A minibinder against a mycobacterial SRPBCC family protein

An arginine stands out among the mostly hydrophobic side chains of one helix in the target, an SRPBCC family protein from Mycobacteriales. That helix and nearby loops form the site for a 72-residue minibinder. Nothing here is measured: structures and binding effects are all computational predictions.

Target sequence: MAKGWIGKEVDERFLHDGLKLINVTVPLKASADAVWAVFADLHGSVFFPGFREEHSSPVPGRVGTVRTLSAFKGFLRFDEYYYIWDDVARRRAFYVTNYNRAPIVKTAVAEEHSVAARGNGSVLHWTFVVERKPLLRLISLVATPALSALLRRRFIRRFDGS

Starting binder: MSEENLLVKFALEDLGLEGAVKEFEAISKNVDPYKIVEAILKVLDAYQKEGYRPEDNREEASKAIEKALEKL

The two are predicted to dock like this:
């Protein structure tokens, strides 16, 4: 019987030292402020296909905000706890907790998102970070190029339009 | 097959390491999947240290992995 899992709290060092299972750097025509406004709209900043926001509990200053995501008609559900949020630097990060079903590989999971101005446009940095476990390292040889390319295309479509 | 073993198999197949898939399947019921992964990564890390990419040396990498797994 599948059981829930609380996940692992991490700090800022994990964003640097962990394995970037997804690692996107993408120039965008949209301005940094326009891109960041979408990230500030927690409902509008869900980019994985098949995932949706169920609810969020935003906190002023944003640190302590929780967003709950689900996929596959609620088969997978978890919380994102935002522990970094800086509207001036246009940077945020969360770690994942409160899984309704333990993942195949129990690992800390965090994401970091930032947007820098570049002329009239921007550069988006978007990373998905896990522990450097051997199975995840092996998976990353396949998954990182594929998932990074998929998300790069979705960001261009979302922010630069067609 | 365990979920971990399925992930290992998918990775080896997608990397084109056919001989390694064959040996992995032969031993996966009896060997801890994390020991299997560590042996695979040791070979792949050695290739990367030499400046070679596993995808550019697939037959050689697959045989080296196959040999490493036979020792488990």
């Amino acid at each position: 019987m599948a059981k829930g899992w609380i996940g692992k709290e991490v700090d800022e060092r994990f964003l640097h030292d962990g394995l970037k299972l997804i690692n996107v750097t993408v120039p965008l025509k949209a301005s940094a402020d326009a891109v960041w406004a979408v990230f500030a709209d927690l409902h509008g900043s869900v980019f994985f296909p098949g995932f949706r926001e169920e609810h969020s509990s935003p906190v002023p200053g944003r640190v302590g905000t929780v967003r709950t995501l689900s996929a596959f008609k609620g088969f997978l559900r978890f919380d994102e706890y935002y522990y970094i949020w800086d509207d001036v630097a246009r940077r945020r990060a969360f770690y994942v907790t409160n899984y309704n079903r333990a993942p195949i590989v129990k690992t800390a999971v965090a994401e970091e998102h930032s947007v820098a101005a570049r002329g009239n446009g921007s550069v988006l940095h978007w990373t998905f970070v896990v522990e450097r476990k051997p199975l995840l390292r092996l998976i990353s040889l396949v998954a990182t190029p594929a998932l990074s390319a998929l998300l790069r295309r979705r960001f261009i479509r979302r922010f630069d339009g067609s | 097959m365990s979920e971990e073993n399925l992930l290992v198999k998918f990775a080896l197949e997608d990397l084109g390491l056919e001989g390694a898939v064959k040996e992995f399947e032969a031993i996966s019921k009896n060997v801890d999947p994390y020991k299997i992964v560590e042996a695979i990564l040791k070979v792949l890390d050695a290739y990367q240290k030499e400046g070679y990419r596993p995808e550019d040396n697939r037959e050689e990498a697959s045989k080296a992995i196959e040999k490493a797994l036979e020792k488990l």

The arginine is R137; it and every other residue numbered above 100 belong to the target, the rest to the binder. Along binder helix 1, E3, E4 and L7 cover the area around I104 and L135, V8 and A11 meet L138, and D14 and L15 reach V142. From helix 3, V37 and L41 lie against P134 and L138, while D45 forms a salt bridge with R137. Each mutant is made from the best design so far, the current lead.

Here I40->F, in helix 3, sharply lowers predicted binding. I40 only grazes L138, and with phenylalanine the binder cannot be placed reliably. The ring may be too bulky for the surrounding packing.

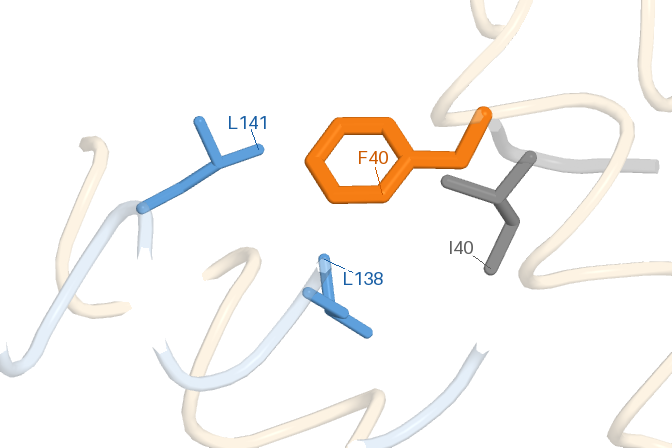
I40->F near target L138 and L141, with the old side chain gray, the new one orange and target residues blue. Only one of the repeated predictions is pictured each time, with dashes for its possible hydrogen bonds; some don't hold up in repeat predictions, and the text doesn't count them.

Modeling suggests that with D14->A and Y34->E the binder gains a great deal of affinity. A14 keeps the aspartate's contact with V142 without putting a charge beside it, and E34 meets P134, whereas tyrosine had no stable partner. Either could be responsible, and both enter the current lead.

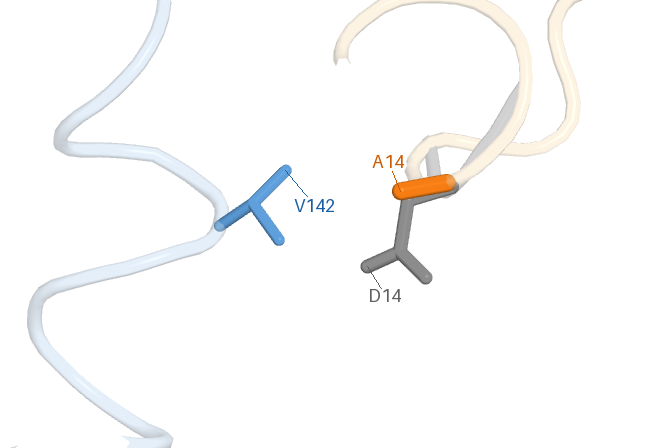
D14->A beside target V142.

The mutant with F10->I and E38->T is predicted to be much the weaker binder. F10 rested on V142 and E38 on P134; neither shorter, branched replacement holds a contact, and the binder shifts on the target. The two effects cannot be separated.

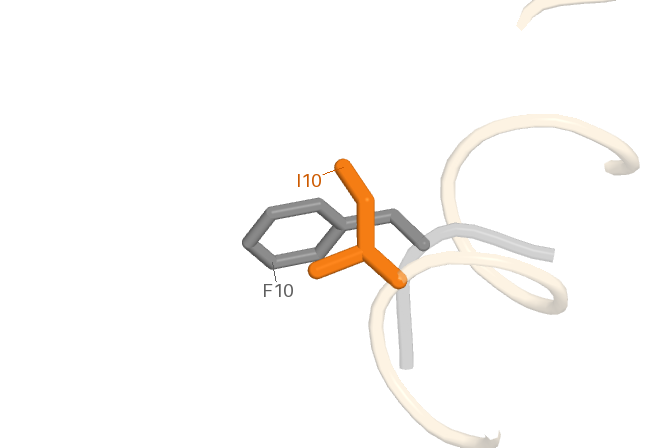
F10->I, with the old binder overlaid on the new pose and no target residue near enough to draw.

Together, E3->K and L41->Y greatly reduce computed binding. E3 lay against I104, and L41 sat among P134, R137 and L138, but the mutant has no convincing docked arrangement. Charge reversal, crowding by tyrosine, or both could be at work.

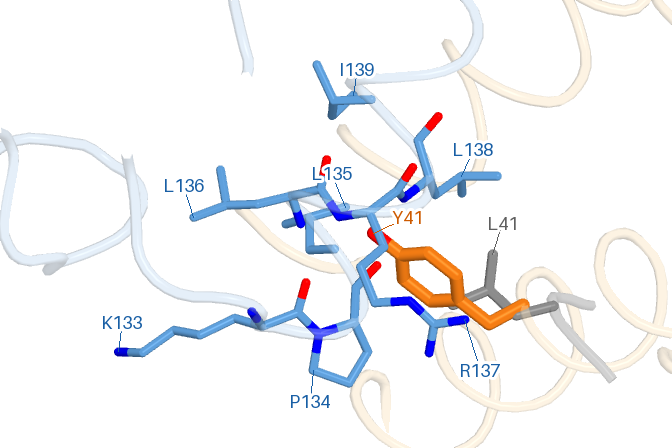
L41->Y overlaid on the earlier pose, with target residues K133 through I139.

With F10->W, the modeled binder gains affinity. Both rings lie on V142, so the partner is unchanged, but the broader indole plausibly covers more hydrophobic surface. W10 joins the current lead.

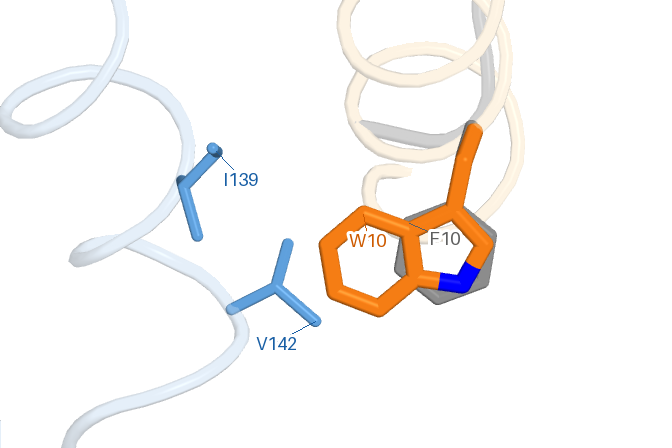
F10->W near target I139 and V142.

The V37->I mutant is expected to bind more weakly. Valine touched P134, L135 and L138, while isoleucine, although larger, loses L138. Its extra carbon may prevent the helices from settling together.

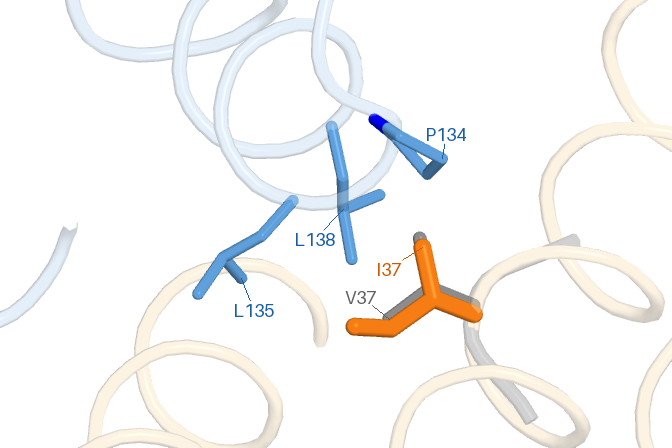
V37->I among target P134, L135 and L138.

Back in helix 1, A14->Y lowers predicted binding. Tyrosine meets V142 just as alanine does, so the contacts leave the loss unexplained.

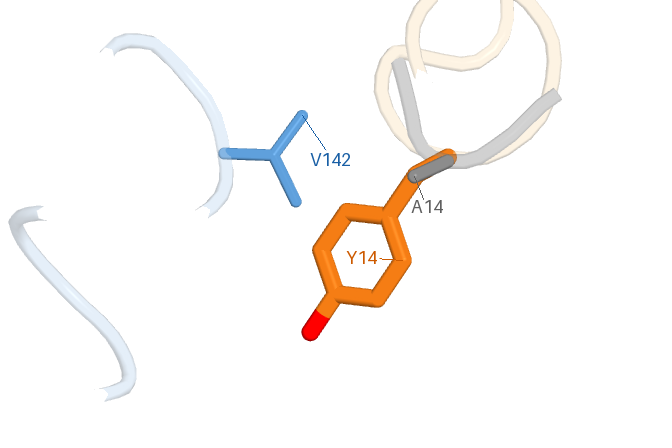
A14->Y beside target V142.

Modeling suggests that after L41->M the binder retains about the same affinity. Methionine keeps R137 and L138 but gives up P134, and V37 loses touch with L138. A flexible hydrophobic chain seems an adequate substitute, but the current lead keeps leucine.

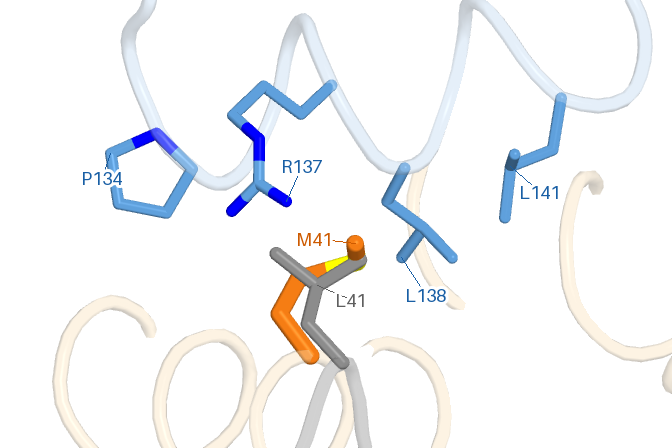
L41->M with target P134, R137, L138 and L141.

The V37->A mutant is the stronger binder in the predictions. Alanine still reaches P134, L135 and L138. L7 leaves L135, but W10 picks up I139, and E34 now lies against L135 and hydrogen bonds to its backbone. Taken with the isoleucine result, this suggests that a small side chain lets helix 3 seat more snugly. A37 is carried forward.

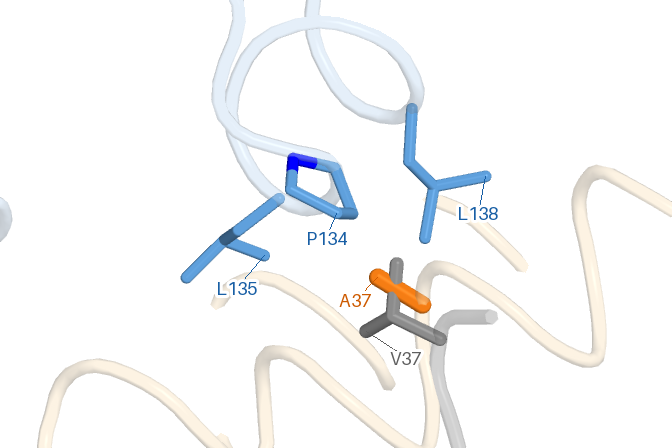
V37->A among target P134, L135 and L138.

Combining E4->D with L41->F cuts computed binding steeply. D4 stays on L135, whereas F41 keeps R137 but trades P134 and L138 for L141. L44 also settles on L141, L7 leaves I104, and the salt bridge from D45 to R137 breaks. The rigid ring may be rearranging the interface, though neither replacement is tested alone.

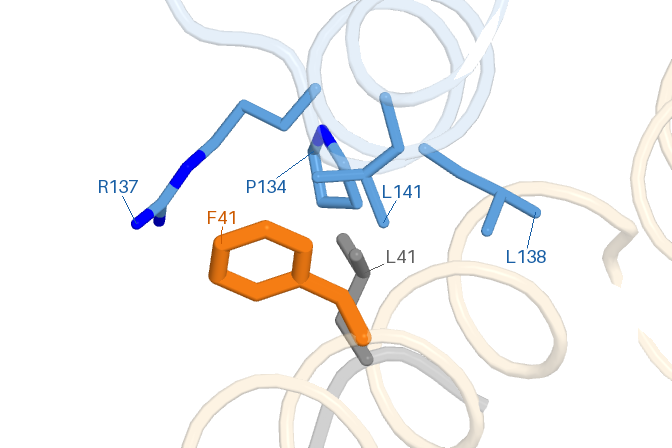
L41->F with target P134, R137, L138 and L141.

Upon L44->G, the modeled binder loses affinity. Leucine only brushed L138 and L141, and glycine makes no lasting contact, although V8 now meets L138. Glycine probably costs both helix stability and hydrophobic support at the rim of the interface.

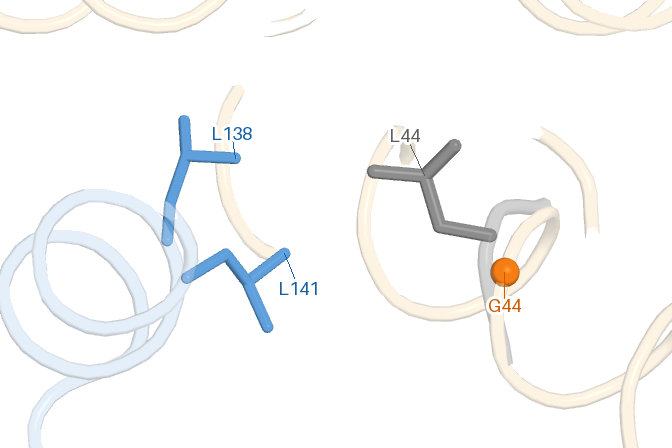
L44->G near target L138 and L141.

The L44->K mutant is predicted to bind far more weakly than the current lead. No dependable bound structure emerges. Lysine would put a charge where leucine skirted L138 and L141, presumably a greater penalty than simply removing the side chain.

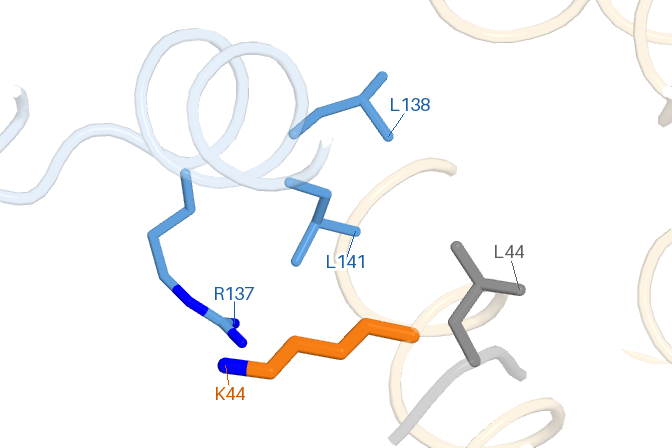
L44->K overlaid on the earlier pose, near target R137, L138 and L141.

One helical turn away, I40->E greatly lowers expected binding. In the current lead I40 rests against L138; with glutamate, the binder's position becomes uncertain. Burying a carboxylate is costly, and since phenylalanine also fared poorly, both shape and hydrophobicity seem to matter here.

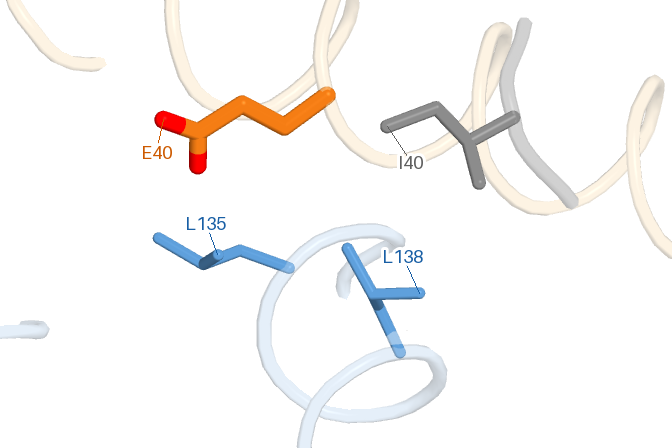
I40->E overlaid on the earlier pose, near target L135 and L138.

Modeling suggests that with E34->L the binder loses much of its affinity. Leucine touches P134 instead of L135, and its side chain cannot make the hydrogen bond to the target backbone. A37 loses L138 while V8 gains it. This single replacement shows that glutamate matters in the current lead, probably as a polar anchor.

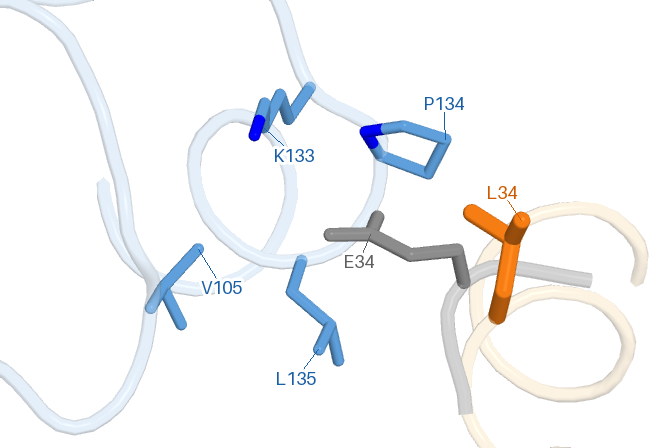
E34->L with target V105, K133, P134 and L135.

The mutant carrying E34->W and L44->A is computed to be a far weaker binder. Tryptophan spreads over V105, K133, P134 and L135 but lacks the backbone hydrogen bond, and A44 merely skims L141. Again L138 loses A37 and gains V8. Wider contact does not rescue this pair, and either replacement may contribute.

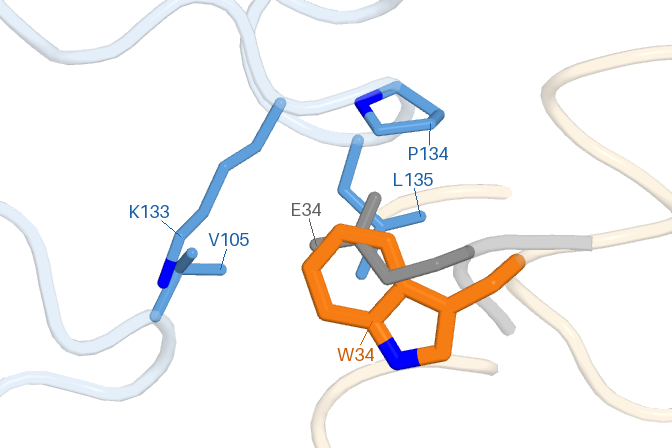
E34->W with target V105, K133, P134 and L135.

Here W10->T with E34->Y lowers predicted binding. Threonine gives up the indole's hold on I139 and V142, and tyrosine lies against V105, K133 and L135 without glutamate's hydrogen bond. New contacts from L7 to L135 and V8 to L138 apparently do not make up for the combined losses.

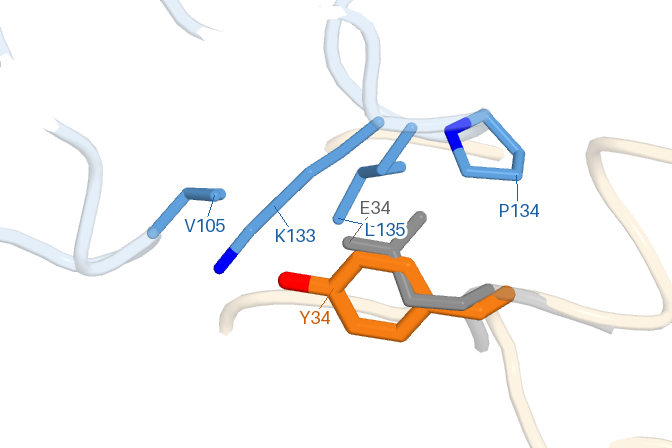
E34->Y with target V105, K133, P134 and L135.

After E4->R, modeled affinity is about unchanged. Arginine keeps the contact with L135 and extends to I104 and V105, which suggests that charge matters little here and the extra reach adds little. The current lead retains E4.

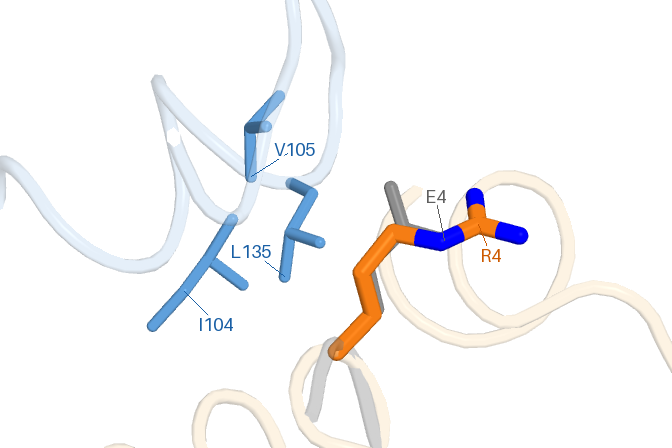
E4->R near target I104, V105 and L135.

The mutant with E3->V and E4->R is predicted to be much weaker. The glutamates lay on I104 and L135 respectively, and without them no reliable complex is found. Since E4->R alone is tolerated, suspicion falls on E3->V or on the combination; valine's poorer fit in helices is one possible cause.

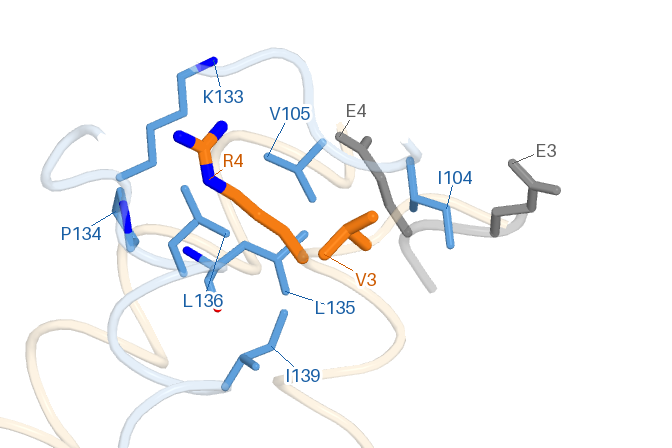
E3->V and E4->R overlaid on the earlier pose, with target residues including I104, V105, L135 and I139.

The best design overall carries F10->W, D14->A, Y34->E and V37->A. It is predicted to bind far better than the start, with a confidently modeled interface.

Final binder: MSEENLLVKWALEALGLEGAVKEFEAISKNVDPEKIAEAILKVLDAYQKEGYRPEDNREEASKAIEKALEKL

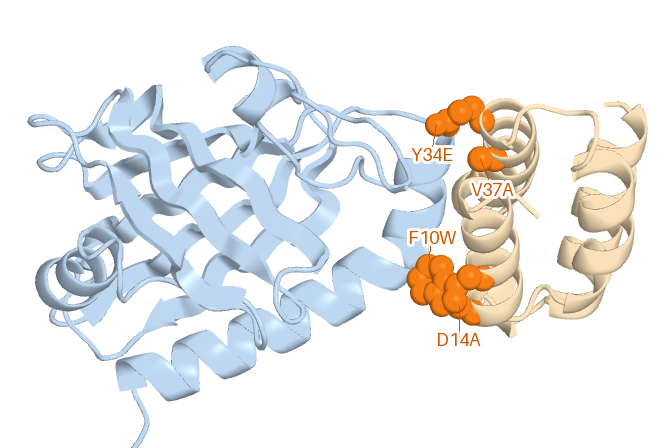
The whole final complex, with the target pale blue, the binder pale orange and side chains that differ from the start as orange spheres.

Against this target, the predictions favor a close hydrophobic fit along the helix running from P134 to V142, secured by E34 bonding to the L135 backbone and D45 pairing with R137. On binder helix 1 they favor a broad aromatic at position 10 over I139 and V142, and alanine over tyrosine at 14, with L7, A11 and L15 completing the face. Position 4 accepts glutamate or arginine, while E3 seems worth keeping, though it is only ever changed alongside another residue.

On helix 3 the predictions favor glutamate at 34, a small side chain at 37, and aliphatic residues beyond: isoleucine at 40, leucine or methionine at 41, and leucine at 44. They argue against acid or aromatic bulk at 40, lysine or glycine at 44, trading the E34 hydrogen bond for hydrophobic contact and, on the evidence of paired replacements only, aromatic rings at 41.